User: The target is a DUF5069 domain-containing protein from Planctomycetota, or possibly one domain of it: MPRRQLRERFEALARTWRNECRFSSSMTEIAMHPAYQQIIGMGRDAVEFLLQELDRQPDHWFWALCAITGEDPVPPEDKGDLAAMAKVWLHWGKEHHYV
The starting binder is a nanobody, numbered sequentially along its chain: QVQLVESGGGSVQAGGSLRLSCAASGNTLFVFIMGWFRQAPGKEREGVAALMVVPGSTYYADSVKGRFTVSLDNAKNTVYLQMNSLKPEDTALYYCAAGHSMIPRNILDPSEYNYWGQGTQVTVSA

The predicted pose of the binder on its target:
Amino acid sequence: MPRRQLRERFEALARTWRNECRFSSSMTEIAMHPAYQQIIGMGRDAVEFLLQELDRQPDHWFWALCAITGEDPVPPEDKGDLAAMAKVWLHWGKEHHYV
Amino acid sequence: QVQLVESGGGSVQAGGSLRLSCAASGNTLFVFIMGWFRQAPGKEREGVAALMVVPGSTYYADSVKGRFTVSLDNAKNTVYLQMNSLKPEDTALYYCAAGHSMIPRNILDPSEYNYWGQGTQVTVSA
């Protein structure tokens, strides 16, 4: 699939997820949402898009990144701070050549 | 910050049942594991039952398998422990715990958890 089509698919799924989960207080609802699951199903192709989205607007993408990569690079002191967690993942992305 | 409030403890005869509740509040969207621990006088705190918030997988200490069930009500951010076929050996102060780990090494190990409730007493008489 061409990269433009992958980006368009990611953006449509992310838009759907945000519209349906923006007021959710449940990580289960957020992460088990069909659009969120389909982003995870894009696998490695979604990693750069997820990182770019964290850079643009920090949001609850950390489970998707963990599920795709098998990594959790955020130290305990940053957990719960969206901006700090986004910075850690963006640094990870640079080290692993995704951004 | 995550606050945890346990309830539902009490006294029951052996063979009886109790249901513990743990209401979570605060910054709960970064909680990925939740669990129940217990501590009897003179003993170390031990893992009883736990779950991963995503995808909902549950884990149990061997001593409670088949008798206890942990569950999560996402709408209320509340974790339950249904305790059936209670034994005097189950007598303890029961704690709810929550943690940030998305890849826990041992979900029944207290060191995996960042936030703790005050505990609720369960007493099982012979």
Where is the site?

Reply: It spans the target's S24 to M32, H60 to C66, G70 to D72 and K79 to M85, a mix of loops and helices. Every structure and outcome here is computed, with no measurement behind it.

User: What does the nanobody swap L29→Y do?

Reply: L29, in CDR1, lies against the target's S25, S26, M27, I30 and H60. The mutant ranks far lower than the start, our baseline, and has no reliable pose. A rigid ring may be hard to fit there.

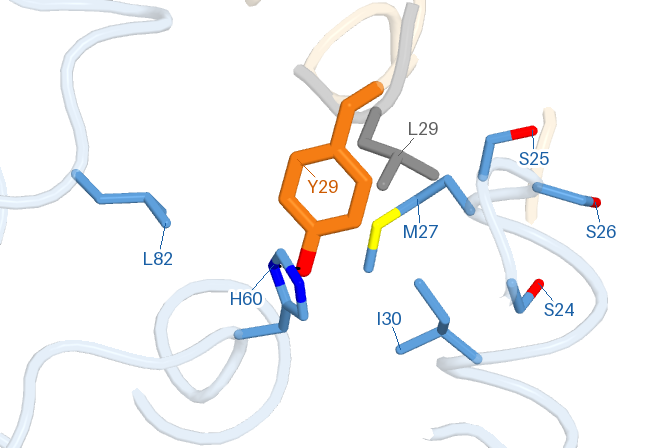
L29→Y near the target's S25, M27 and H60, with the old side chain gray, the new one orange and target residues blue. The close-ups each come from a single predicted structure, whose polar contacts are dashed; only those that persist from model to model count as bonds in the text.

User: And V53→S in CDR2?

Reply: V53 makes a backbone hydrogen bond with the target's T28. The swap is predicted to be harmful. Serine keeps that bond, so the contacts don't explain the drop.

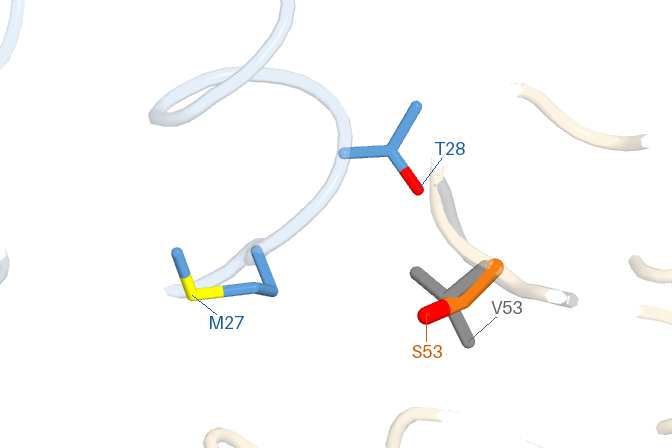
V53→S beside the target's M27 and T28.

User: How about L29→W + F30→S + I103→H?

Reply: L29 covers the target's S25 to M27, I30 and H60. F30 meets its H60, F62, G80, L82 and M85, and I103, in CDR3, its C66 and E71. This mutant ranks much lower, and its placement is uncertain. Several greasy contacts are disturbed at once, so no single swap takes the blame.

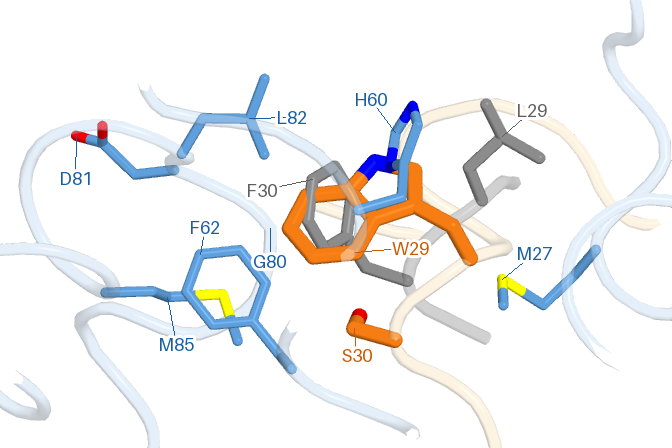
L29→W and F30→S near the target's M27, H60 and L82.

User: What about T28→I + F32→Y + H100→L?

Reply: The binder's T28 only grazes the target's S25. F32 rests on the target's M27 and W63, while H100 leans on its K79 and bonds to it through the backbone. The mutant ranks higher and becomes the baseline, carrying all three swaps forward. The contacts are unchanged, so they identify neither the cause nor the swap responsible.

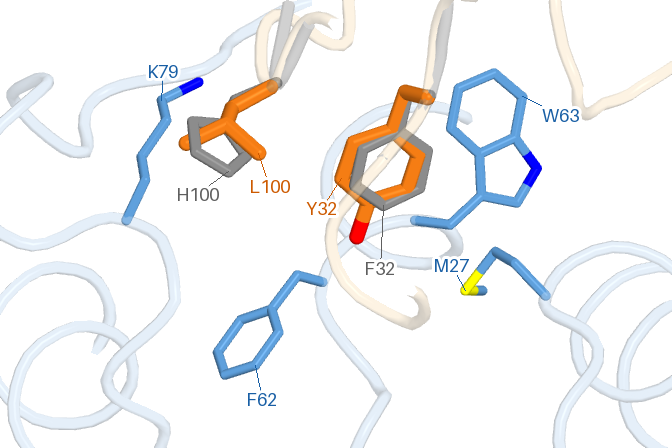
F32→Y and H100→L with the target's M27, W63 and K79.

User: What happens with I103→L?

Reply: In this baseline, I103 touches the target's C66, G70, E71 and D72. The swap is predicted to be helpful and joins the baseline. Leucine keeps these neighbors except G70. It is the same size but branches farther from the backbone, so the gain may come from shape.

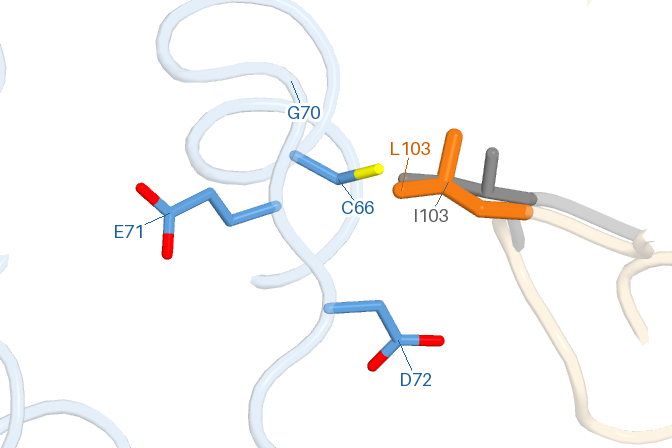
I103→L beside the target's C66, G70, E71 and D72.

User: And V53→Q + S101→W + M102→S?

Reply: V53 touches and hydrogen-bonds to the target's T28, and S101 skims its D72 and K79. M102 lies across its F62, W63, C66 and D72, with a backbone bond to D72. The combination ranks far lower and yields no dependable complex. Losing methionine's long nonpolar reach could matter, but so could either larger side chain.

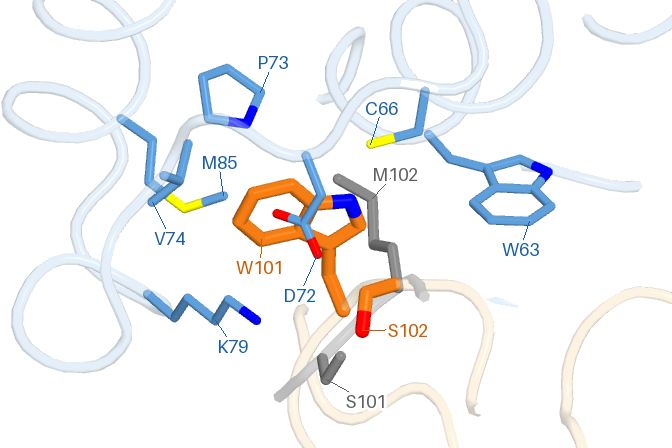
M102→S and S101→W near the target's W63, C66, D72 and K79.

User: How does Y32→W + L100→E + L103→Y fare?

Reply: On the target, Y32 contacts M27 and W63, L100 contacts K79, and L103 contacts C66, E71 and D72. Together the swaps are predicted to be very harmful, leaving the pose in doubt. Glutamate could in principle pair with the lysine, but any such benefit may be outweighed by crowding from the larger rings.

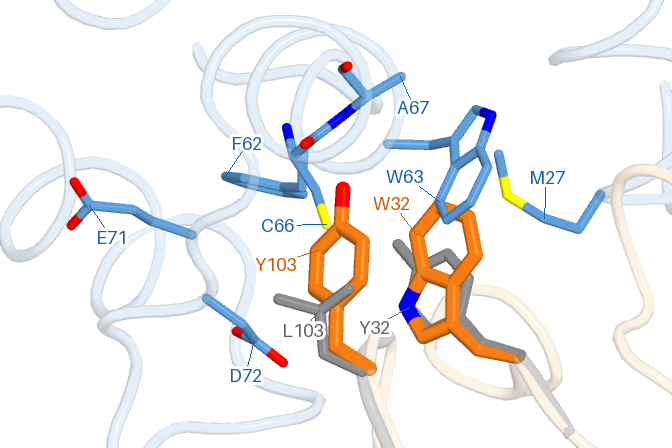
L103→Y and Y32→W overlaid on the baseline's pose, near the target's M27, W63, C66 and E71.

User: What about Y32→K alone?

Reply: Y32 sits against the target's M27 and W63. Lysine ranks far lower, with no trustworthy placement. Methionine and tryptophan make a largely nonpolar surface, which probably suits a flat ring better than a flexible, charged chain.

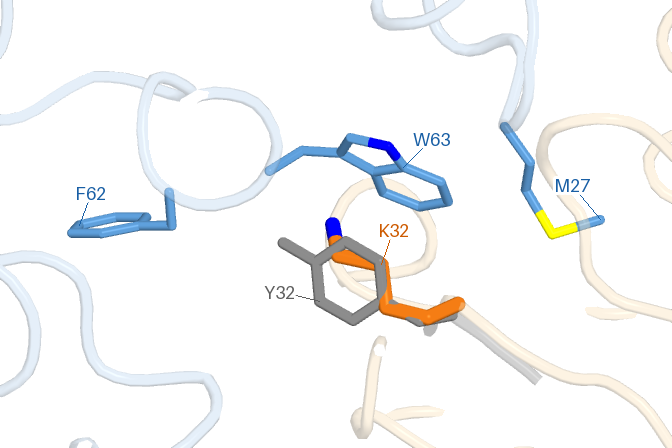
Y32→K beside the target's M27, F62 and W63.

User: And F30→L?

Reply: The baseline's F30 nestles among the target's H60, G80, L82 and M85. This mutant falls far down the ranking. Leucine touches the target's F62, G80 and M85 but loses H60 and L82, suggesting that greasiness is not enough without the ring's reach.

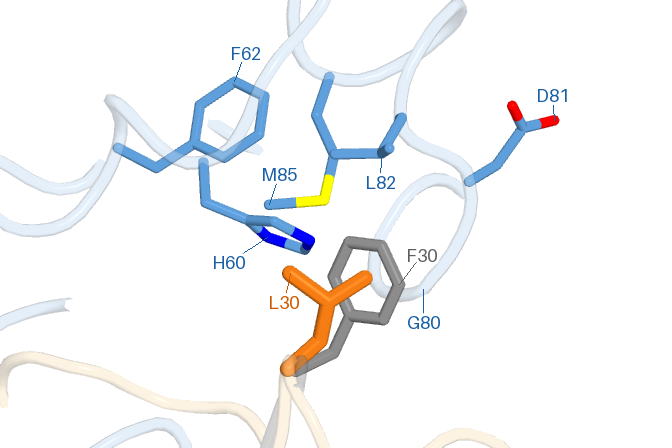
F30→L among the target's H60, F62, G80, L82 and M85.

User: What does F30→W do?

Reply: It replaces the same ring between the target's H60, G80, L82 and M85, and is predicted to be strongly harmful. Tryptophan keeps those neighbors, and the binder's L103 picks up the target's G70. However, the binder's N27 loses its hydrogen bond to the target's G80 backbone. The larger ring may nudge CDR1 out of position.

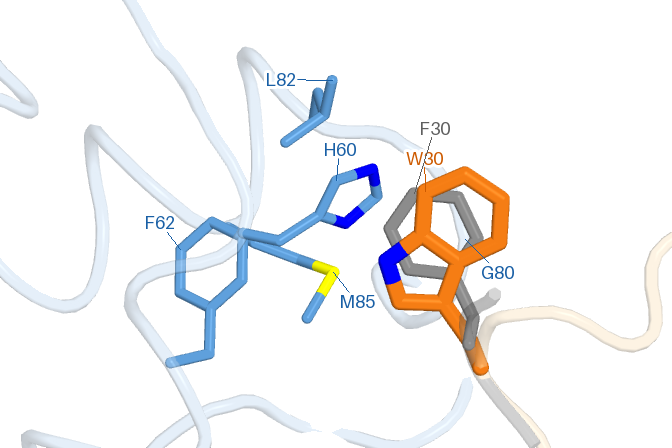
F30→W among the target's H60, G80, L82 and M85.

User: How about F30→L + L100→H + L103→G?

Reply: F30 fills the target's H60, G80, L82 and M85 pocket, L100 rests on its K79, and L103 on its C66, E71 and D72. The mutant ranks much lower. L30 trades the target's L82 for F62, and H100 touches its K79 and G80. G103 hardly reaches the target's D72, which the binder's M102 no longer lies against. F30→L is costly alone, so the others' share is unclear.

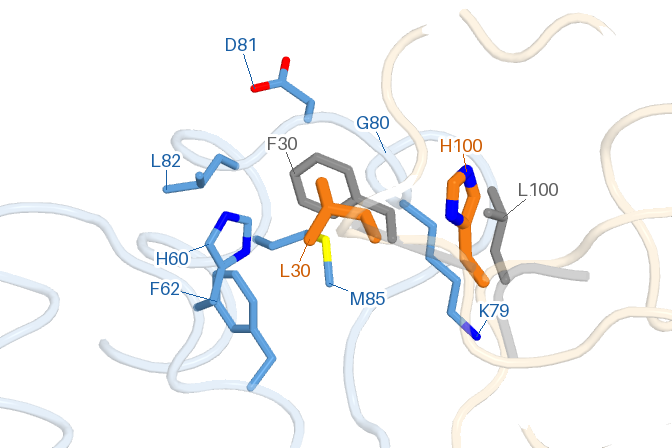
F30→L and L100→H near the target's H60, K79, G80 and M85.

User: And V54→Q?

Reply: V54, in CDR2, contacts the target's M27, A31, M32 and W63. Glutamine ranks lower. It keeps A31 and W63 and hydrogen-bonds to the target's T28 backbone, but leaves both methionines. The target's M27 shifts from the binder's L29 and Y32 to its I28, V31 and M34. The new bond apparently doesn't repay the disturbed nonpolar fit.

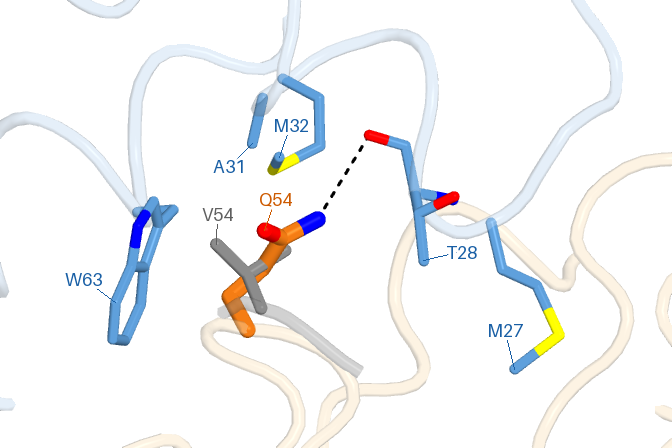
V54→Q near the target's M27, T28, A31, M32 and W63.

User: What about N27→D + L29→V + L103→A?

Reply: The binder's N27 bonds to the target's G80 backbone. L29 spans the target's S25 to M27, I30 and H60, and L103 meets its C66, E71 and D72. The prediction is that this set is very harmful. D27 finds no stable partner, V29 keeps only the target's S25 and H60, and A103 just brushes its D72. Aspartate lacks asparagine's side-chain hydrogen-bond donor and the other two are shorter, so each could contribute.

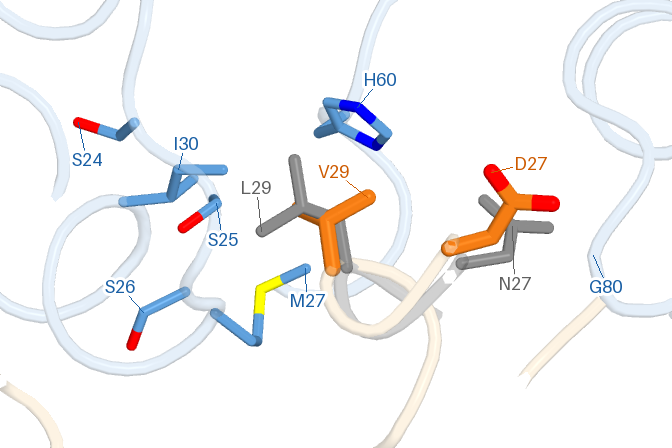
L29→V and N27→D near the target's S25, H60 and G80.

User: And I28→Q + L29→I + V54→M?

Reply: I28 lightly touches the target's S25. L29 occupies its S25 to M27, I30 and H60 patch, and V54 its M27, A31, M32 and W63 patch. The mutant ranks far lower, without a credible pose. Both sides of the target's M27 are reshaped, which may be the trouble, though the swaps can't be separated.

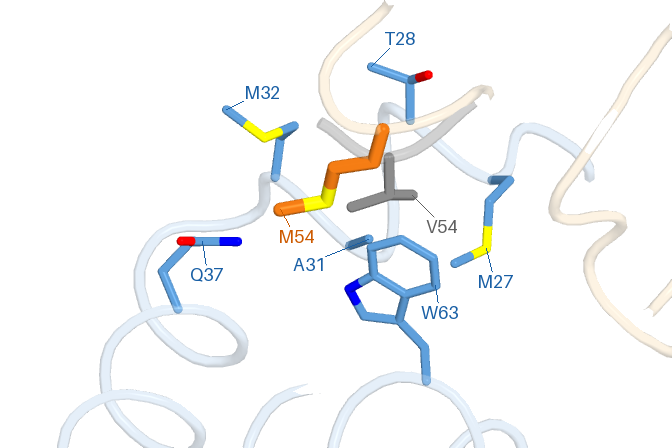
V54→M near the target's M27, A31, M32 and W63.

User: What happens with F30→D?

Reply: F30 touches the target's H60, G80, L82 and M85. Aspartate is predicted to be highly harmful. Of those it keeps only G80, and the binder's N27 loses its bond there, although framework N74 gains contact with the target's S26. A short, charged group seems poorly suited to this mostly nonpolar pocket.

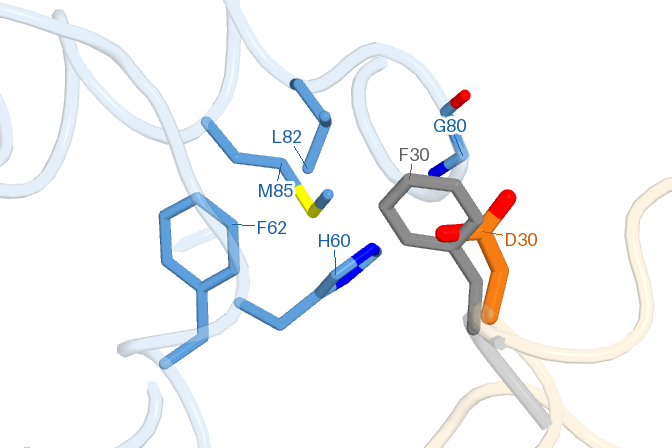
F30→D among the target's H60, F62, G80, L82 and M85.

User: And L29→R?

Reply: L29 lies along the target's S25, S26, M27, I30 and H60. The swap is predicted to be harmless, ranking about level, and the baseline keeps leucine. Arginine retains all but M27. The binder's N27 loses its bond to the target's G80, while its I28 settles against the target's S25 and its N77 bonds to that serine. Arginine's flexible stem may stand in for leucine where tyrosine's ring cannot.

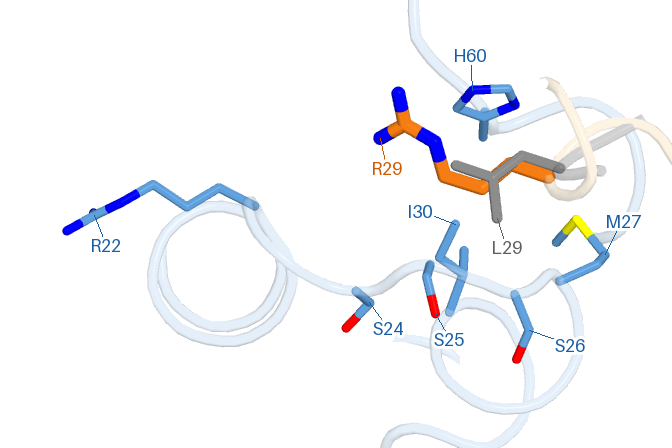
L29→R near the target's S25, S26, M27, I30 and H60.

User: How about M52→R?

Reply: M52, in CDR2, makes only glancing contact with the target's W63. The mutant ranks higher, so R52 enters the baseline. Arginine is just as marginal against W63, but framework N77 gains a hydrogen bond to the target's S25. The benefit may be indirect, and the local contacts don't explain it.

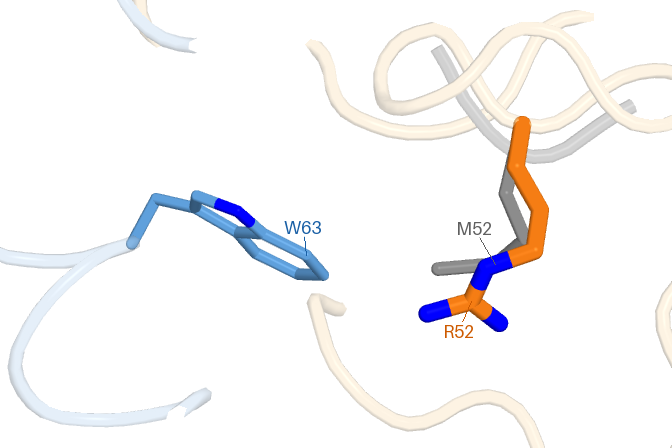
M52→R beside the target's W63.

User: What does L29→Y + F30→P + Y32→F do?

Reply: L29 contacts the target's S25 to M27, I30 and H60, F30 its H60, G80, L82 and M85, and Y32 its M27 and W63. This ranks far below the baseline, and no pose is convincing. L29→Y is already damaging alone, and proline removes the F30 ring while constraining the loop, so little can be inferred about Y32→F.

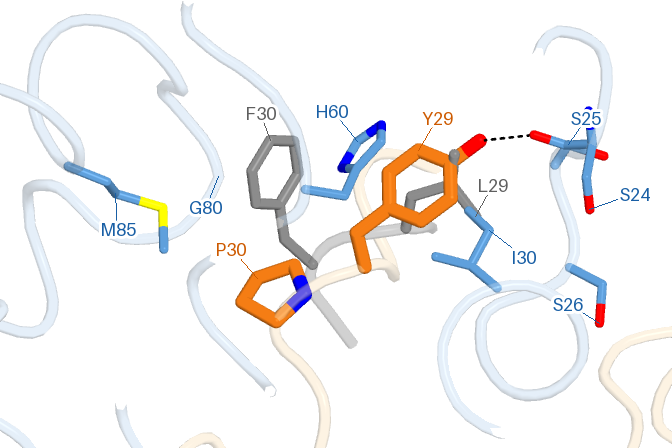
L29→Y and F30→P near the target's S25, H60, G80 and M85.

User: And Y32→F + L100→H + L103→I?

Reply: Y32 rests on the target's M27 and W63, L100 touches its K79 and bonds to it through the backbone, and L103 meets its C66, E71 and D72. Restoring these starting residues is predicted to be very harmful. F32 keeps its partners, but H100 loses the K79 bond and I103 loses D72. The binder's M102 and N77 also lose their bonds to the target's D72 and S25. CDR3 may be less well seated, though no one swap is isolated.

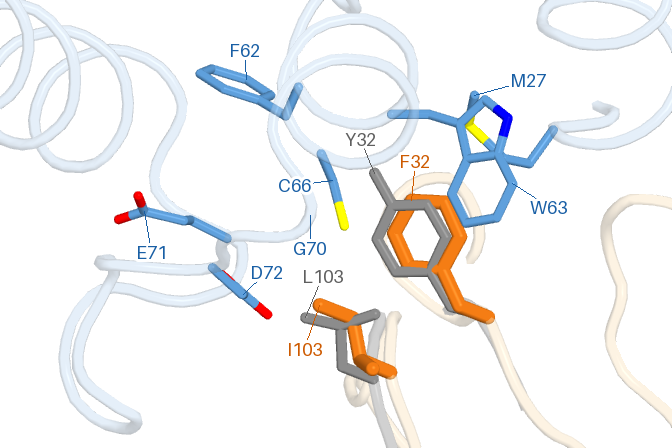
L103→I and Y32→F near the target's M27, W63, C66 and E71.

User: Which design comes out on top?

Reply: The one carrying T28→I + F32→Y + M52→R + H100→L + I103→L, which ranks far higher than the start and has a confidently predicted interface: QVQLVESGGGSVQAGGSLRLSCAASGNILFVYIMGWFRQAPGKEREGVAALRVVPGSTYYADSVKGRFTVSLDNAKNTVYLQMNSLKPEDTALYYCAAGLSMLPRNILDPSEYNYWGQGTQVTVSA

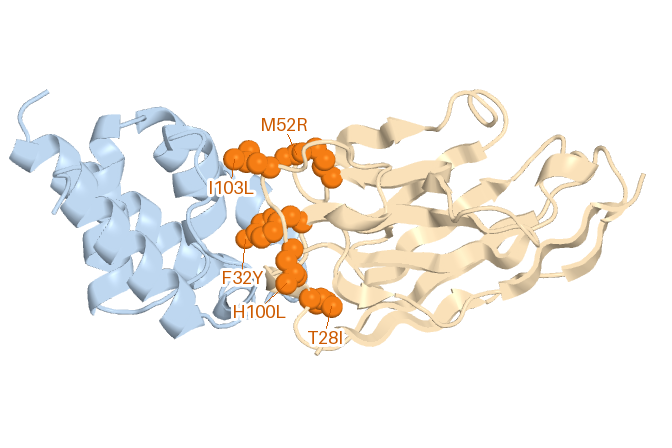
The final complex, with the target pale blue, the binder pale orange and side chains that differ from the start as orange spheres.

User: So what does this target want from a binder?

Reply: The predictions favor closely fitted, mostly nonpolar side chains. In CDR1, that means phenylalanine at 30 for the target's H60, G80, L82 and M85, and a ring such as tyrosine at 32 for its M27 and W63. Position 29 takes leucine, or arginine at no clear cost. In CDR2, they favor valines at 53 and 54, around the target's M27, and arginine at 52. In CDR3, leucine beats isoleucine at 103, beside the target's C66. L100 lies on the target's K79 and M102 on its F62 and W63, though neither is tested alone.

Hydrogen bonds complete the modelled interface: the binder's N27 to the target's G80, V53 to T28, N74 to S26 and T28, N77 to S25, L100 to K79 and M102 to D72.

The predictions argue against a smaller, larger or charged residue at 30, tyrosine at 29, lysine at 32, and polar replacements for the CDR2 valines.